The target is a bacterial protein containing a polymerase nucleotidyl transferase domain, and the sequence here may cover just one domain. The site spans a helix, the loop after it, a second loop and the C-terminal tail. The binder is an antibody Fv.

Target sequence: MTGQIDMTPQERAIVLRILNEIVPDREVRAFGSRVTGKAKPFSDLDLAIMGDAPLSLGTRARLEEAFSESQLPWKVDVIDWLKIDTDFQNIIRKNWIILEL

Starting design: VH: DVQLQESGPSLVKPSQTLSLTCSVTGDAFLIYVWSWIRKFPGNRLEYMGYVTYLGSTNYNPSLKSRISITRDTSKNQYYLDLNSVTTEDTATYYCANNRLKYWGQGTLVTVSA VL: DIVLTQSPATLSVTPGNSVSLSCRASQSVSRNLHWYQQKSHESPRLLIKYASRLESGIPSRFSGSGSGTDFTLSINSVETEDFGMYFCQQFLHTPRTFGGGTKLEIK

The two are predicted to dock like this:
Amino acid sequence: MTGQIDMTPQERAIVLRILNEIVPDREVRAFGSRVTGKAKPFSDLDLAIMGDAPLSLGTRARLEEAFSESQLPWKVDVIDWLKIDTDFQNIIRKNWIILEL
Amino acid sequence: DVQLQESGPSLVKPSQTLSLTCSVTGDAFLIYVWSWIRKFPGNRLEYMGYVTYLGSTNYNPSLKSRISITRDTSKNQYYLDLNSVTTEDTATYYCANNRLKYWGQGTLVTVSA
Amino acid sequence: DIVLTQSPATLSVTPGNSVSLSCRASQSVSRNLHWYQQKSHESPRLLIKYASRLESGIPSRFSGSGSGTDFTLSINSVETEDFGMYFCQQFLHTPRTFGGGTKLEIK
Repeated sequence: MTGQIDMTPQERAIVLRILNEIVPDREVRAFGSRVTGKAKPFSDLDLAIMGDAPLSLGTRARLEEAFSESQLPWKVDVIDWLKIDTDFQNIIRKNWIILEL
Repeated sequence: DVQLQESGPSLVKPSQTLSLTCSVTGDAFLIYVWSWIRKFPGNRLEYMGYVTYLGSTNYNPSLKSRISITRDTSKNQYYLDLNSVTTEDTATYYCANNRLKYWGQGTLVTVSA
Repeated sequence: DIVLTQSPATLSVTPGNSVSLSCRASQSVSRNLHWYQQKSHESPRLLIKYASRLESGIPSRFSGSGSGTDFTLSINSVETEDFGMYFCQQFLHTPRTFGGGTKLEIK
């Protein structure tokens, strides 16, 4: 099932630039209201960072700082897929899509 | 539309440094990460490494002591330097984006005395 | 390094028939595997992303499946333009690696 993430092309470009700079080797998945179609104008963008090892504290801090300092009109919540419990993982995977870098 | 093109010498002597340029034309804003890949005689492909827009690098460990990938974003040019080459570095060299969707045409570099 | 073993090395087929190409990884790569086509004197062309997602502009006769260590590229009703080399590529483990390729040739 093909889905779209509720964001403008300009917003998408900012997100992709940050992800490509800081986590160019990671698969990233979007979830939450911007994927399910239930987003309000200022709803967060929810991103899961995939991979075979947890994000380093430094990498996570760089992502949070870069998104916070960006021109995006809403917050970006970044989670580390390997650090959340299985119940939460099961909820997220019901409605997620790959954010192609 | 994005075009990538490799340029540089086609013949390099052993022990010298192989230096190549990747030039990007068209919609350069589509490229955030620059990869170098090479194809040896016999069709074996090797991912060499990348540089990001802000200059962060990640190199194949097999090349780490010899490789440097740099960029000049004001010129939309990205560079490969491979030091101390041997005949085993003879290959076709490609530049590409992060996920290897956009590729240059490739340039054959022969390392020979 | 993660080894990607492609089989068969060469596959001869009459146009119109369907084929499947195998790529097996030495460790799980999850779904972080791309498929490429390379024709003589051309650069590689991305066909399939993330094991199963068809790249824009690629004919629907191409499809991919698999996860973990066992992956398949399928071509339904091979056309003459499909002959050439096919490579798989993993990008979960550093360094990123390619398979040795399968040559698809006319029977």

All structures and binding outcomes here are predictions, not measurements. Binder residues carry H: or L: for the heavy or light chain, and target residues have no prefix. Numbering runs sequentially along each chain.

At the start, the heavy chain meets R17, N20 and E21 on the helix and P24 and D25 just beyond. The light chain reaches D25, E27, G51, D52, I98 and E100. Each trial is compared with the working design, the best so far.

Engineered into the starting design, H:A28T is predicted to loosen binding. Neither alanine nor threonine makes steady contact with the target from this CDR-H1 position, so the contacts do not explain the loss. Alanine stays.

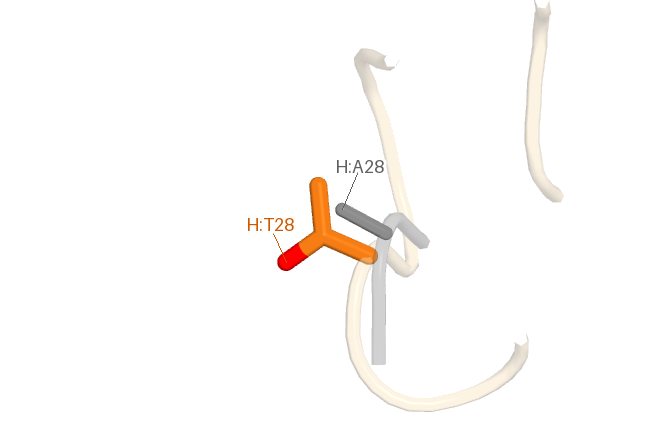
H:A28T has no target residue near enough to draw; close-ups show old side chains in gray, new ones in orange and target residues in blue. In every panel, a dashed line is a polar contact in that particular model; a bond that most other predictions lack is treated as absent in the text.

Binding-wise, the H:Y50F variant is predicted to be impaired. In CDR-H2, tyrosine rests against P24 and D25 and hydrogen-bonds to D25. Phenylalanine, lacking the hydroxyl, keeps only P24, although H:Y32 gains contact with L16. The D25 carboxylate probably favors a hydrogen-bond donor here, and tyrosine remains.

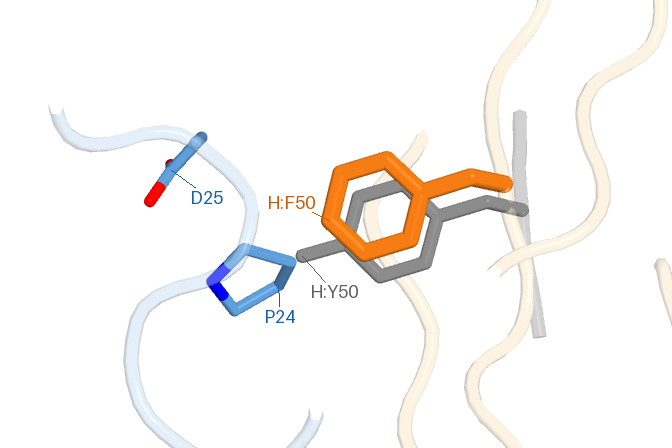
H:Y50F beside P24 and D25.

The expected effect of L:R53I on affinity is beneficial. This CDR-L2 arginine lies against I98 and forms a salt bridge with E100, whereas isoleucine only grazes I98. The contacts do not account for the gain, though the bridge may be dispensable because L:K49 also pairs with E100. The edit joins the working design.

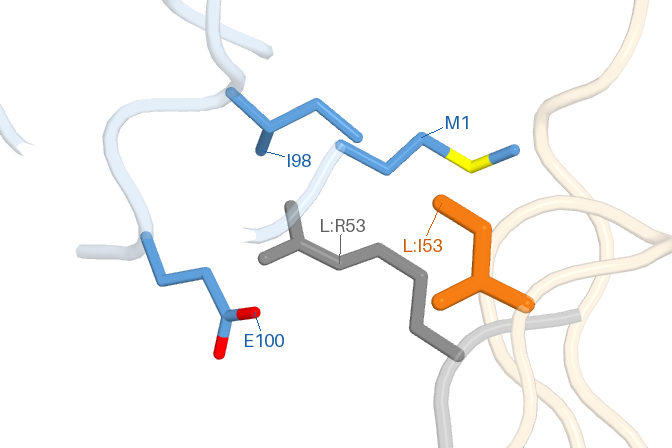
L:R53I with M1, I98 and E100.

With H:L54H, modelled target engagement falls sharply. The CDR-H2 leucine touches E21 and makes a backbone hydrogen bond to it. Histidine keeps these interactions and adds another hydrogen bond to E21, so the contacts leave the drop unexplained. An extra bond need not improve a design, and leucine stays.

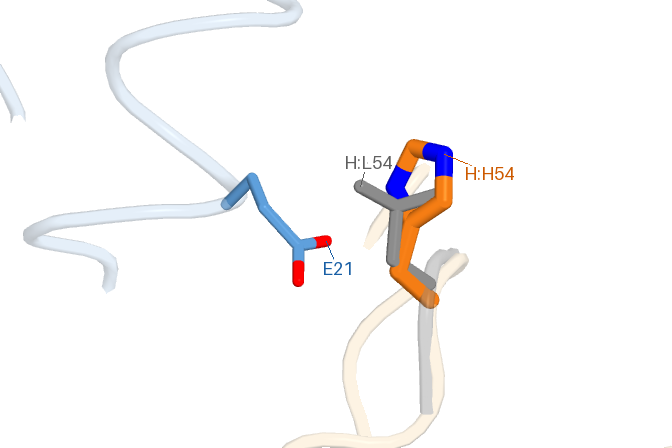
H:L54H next to E21.

Introduced together, L:R31T/L:T94S are predicted to tighten binding. In CDR-L1, L:R31 has no steady contact, while threonine brushes R29. Position L:94 in CDR-L3 has none before or after. Removing a positive charge near R29 might ease repulsion, but neither edit can be credited alone. Both are carried forward.

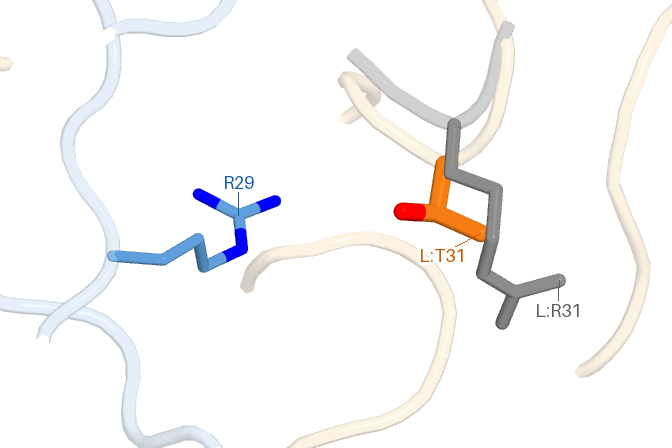
L:R31T near R29.

In predicted binding, the L:K49R/L:L92N variant is severely impaired. At framework position L:49, arginine preserves lysine's packing and salt bridge with E100. In CDR-L3, leucine covers G51 and D52, but asparagine only skims D52. H:T52 also loses contact with P24. Lost nonpolar packing is a plausible cause, although the edits cannot be separated. Neither is kept.

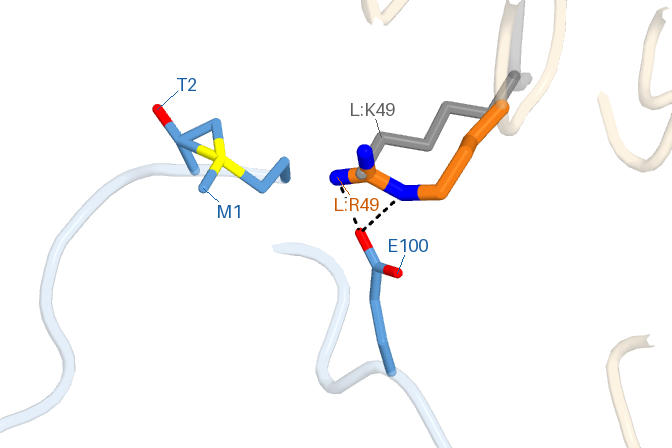
L:K49R with M1, T2 and E100.

For L:L92Y, the computed effect on affinity is detrimental. Tyrosine sits against G51 and D52 just as leucine does, so the contacts offer no clear reason. Leucine may simply fit this surface better than a long, rigid aromatic side chain, and it is retained.

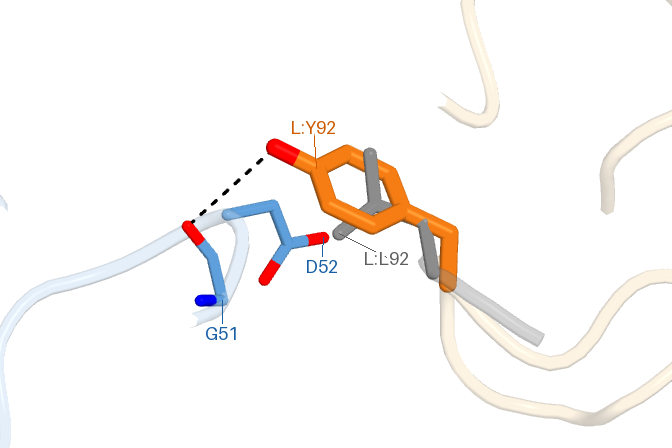
L:L92Y against G51 and D52.

H:N98Y greatly reduces predicted engagement of the target. This CDR-H3 asparagine hydrogen-bonds to N20 and the backbone of P24. With tyrosine, the binder cannot be placed reliably. A compact amide, able to both donate and accept hydrogen bonds, probably suits a space too tight for the ring. Asparagine stays.

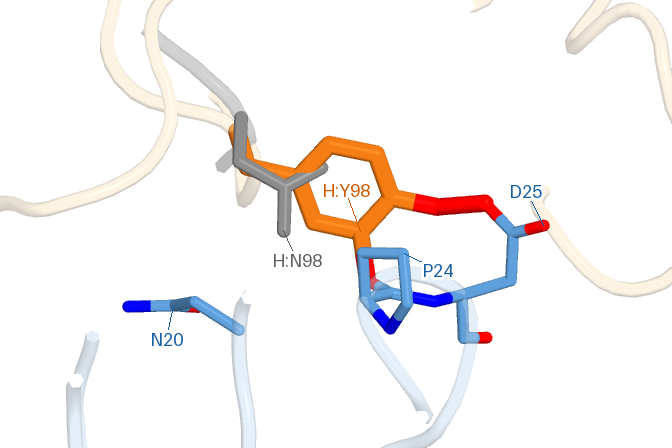
H:N98Y among N20, P24 and D25.

Built into the working design, H:F29L/H:Y32D are expected to leave binding about the same. Both lie in CDR-H1, where H:29 has no steady contact with either side chain. H:Y32 lies along L16, R17 and N20, while aspartate only lightly touches N20 and L101. H:T52 loses P24, and H:R99 loses L101. The ring may contribute less than its contacts suggest, or H:F29L may compensate. The pair is not adopted.

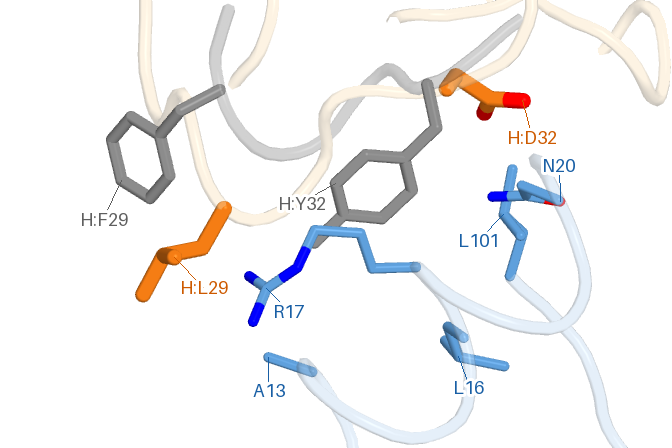
H:F29L/H:Y32D with A13, L16, R17, N20 and L101.

As for binding, the H:N98W variant is predicted to be much weaker. Tryptophan replaces the amide that bonds to N20 and the P24 backbone, and again no trustworthy binding orientation emerges. Together with the tyrosine result, this suggests little room for bulk here. The edit is dropped.

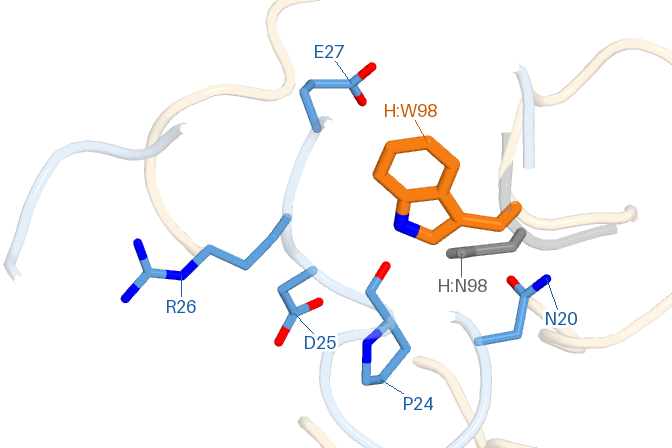
H:N98W overlaid on the working design's pose, with N20 and P24 through E27.

The predicted effect of H:Y50F, now tried in the updated working design, is strongly detrimental. Phenylalanine again keeps P24 but gives up D25, and this time the salt bridge from L:R96 to D25 also disappears. The hydroxyl may help hold D25 where both chains can engage it. Tyrosine stays.

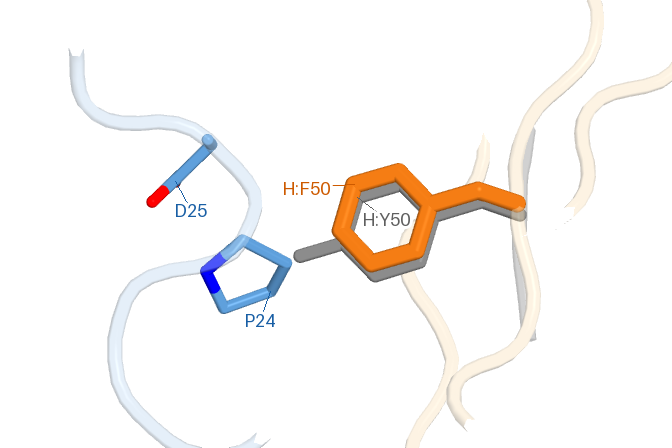
H:Y50F in the updated design, beside P24 and D25.

With H:L54G, computed target engagement is comparable to that of the working design. Glycine gives up leucine's packing against E21 but keeps the backbone hydrogen bond. The side chain thus seems dispensable, though the histidine result shows that not every replacement is tolerated. With no clear gain, leucine remains.

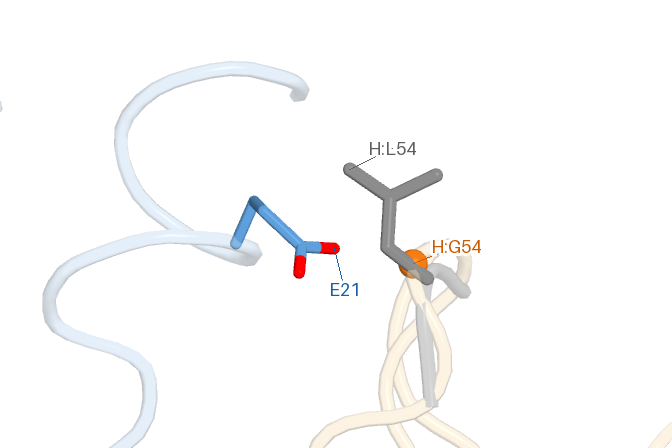
H:L54G next to E21.

Added to the working design, H:V33T/H:L54H are predicted to weaken binding. In CDR-H1, threonine exchanges valine's packing against N20 for hydrogen bonds to that residue, including its backbone. Histidine keeps leucine's contacts with E21, while L:H93 loses its hydrogen bond to D52. Since H:L54H is unfavorable alone, threonine cannot be blamed from this trial. Both are discarded.

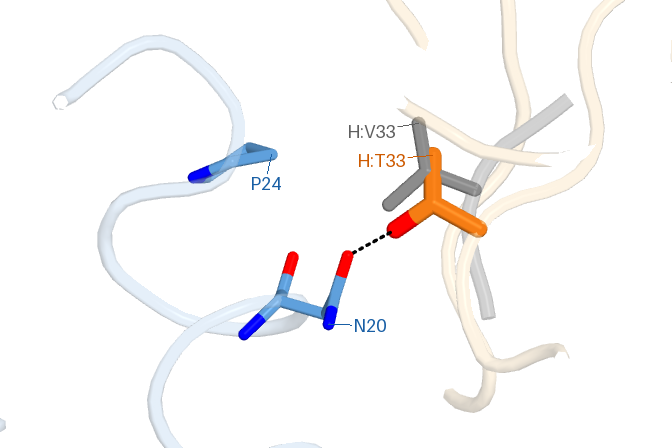
H:V33T with N20 and P24.

The H:R99Y variant is impaired in modelled binding. This CDR-H3 arginine hydrogen-bonds to the backbones of P24 and R26, pairs with E27 and touches L101. Tyrosine retains only L101. H:T52 also loses P24, and L:Y50 and L:F91 lose interactions with E27. A flexible, positively charged donor probably suits these carbonyls and acidic side chains better, so arginine stays.

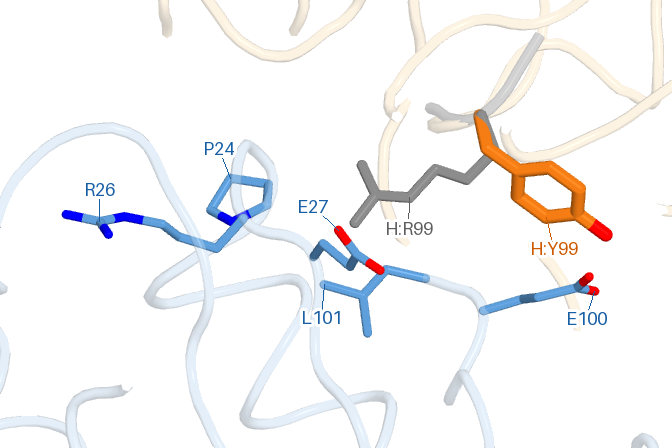
H:R99Y with P24, R26, E27, E100 and L101.

For L:N32S, the expected effect on affinity is favorable. The CDR-L1 asparagine scarcely reaches E27, whereas serine hydrogen-bonds to it. H:R99 shifts from E27 and the R26 backbone to a salt bridge with E100 and a hydrogen bond to the L101 backbone, and H:T52 loses P24. The small hydroxyl may satisfy E27 and free the arginine for the tail. The edit is carried forward.

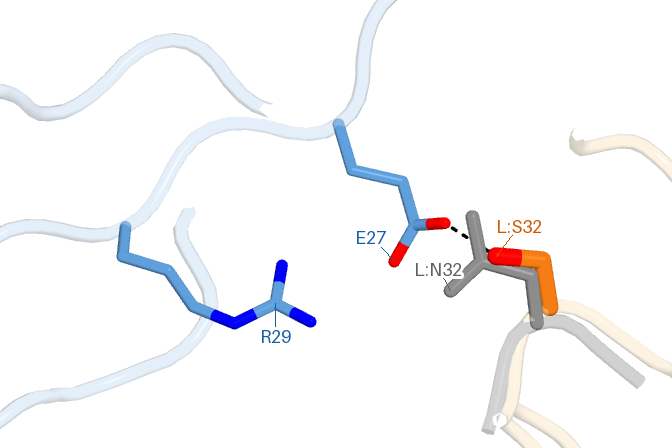
L:N32S with E27 and R29.

H:Y53N leaves predicted target engagement much as it was. Both residues make a backbone hydrogen bond from CDR-H2 to E21, which probably explains why the side chain matters little. The working design keeps tyrosine.

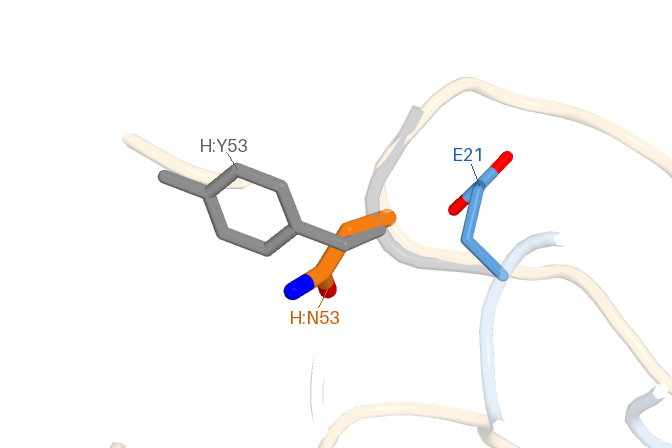
H:Y53N beside E21.

Placed in the working design, H:Y32W is expected to roughly preserve binding. Tryptophan keeps tyrosine's contacts with R17 and N20 but loses L16. H:R99 leaves E100 and L101 for the backbones of P24 and R26. The larger ring seems to be accommodated without benefit, so tyrosine stays.

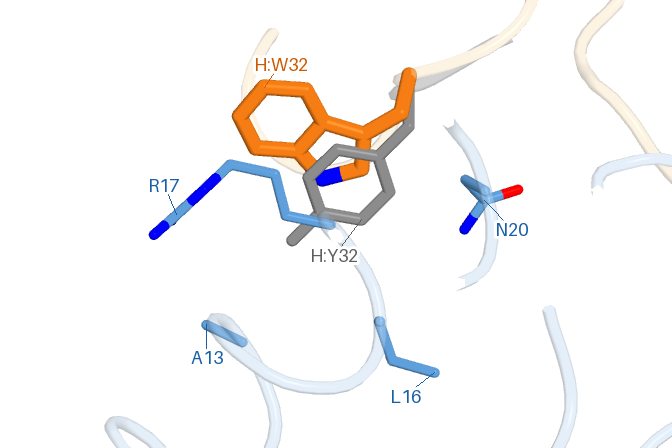
H:Y32W along A13, L16, R17 and N20.

The best design overall carries L:R31T/L:N32S/L:R53I/L:T94S and an unchanged heavy chain. It is predicted to bind far better than the starting design, with a confidently modelled interface.

Final design: VH: DVQLQESGPSLVKPSQTLSLTCSVTGDAFLIYVWSWIRKFPGNRLEYMGYVTYLGSTNYNPSLKSRISITRDTSKNQYYLDLNSVTTEDTATYYCANNRLKYWGQGTLVTVSA VL: DIVLTQSPATLSVTPGNSVSLSCRASQSVSTSLHWYQQKSHESPRLLIKYASILESGIPSRFSGSGSGTDFTLSINSVETEDFGMYFCQQFLHSPRTFGGGTKLEIK

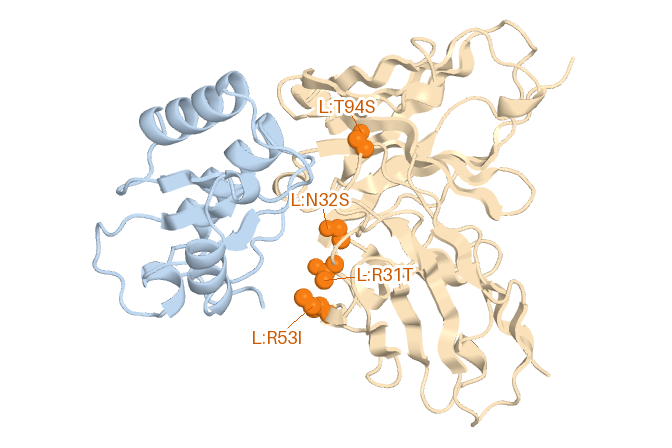
The final complex, with the target in pale blue, the binder in pale orange and the changed side chains as orange spheres.

The predictions favor a polar core around N20, P24 and D25: a compact amide at H:98 and a tyrosine hydroxyl at H:50, with L:R96 also pairing with D25. They favor a small hydrogen-bond donor at L:32 for E27, arginine at H:99 for the tail, and leucine at L:92 over G51 and D52. With L:K49 serving E100, isoleucine is preferred to arginine at L:53. L:T31 and L:S94 are supported only as a pair.

There appears to be more freedom at H:32, and at H:53 and H:54, whose backbones bond to E21. The predictions argue most strongly against large aromatics at H:98, removing the H:Y50 hydroxyl, histidine at H:54 and the L:K49R/L:L92N combination. They also disfavor tyrosine at H:99 or L:92, and threonine at H:28.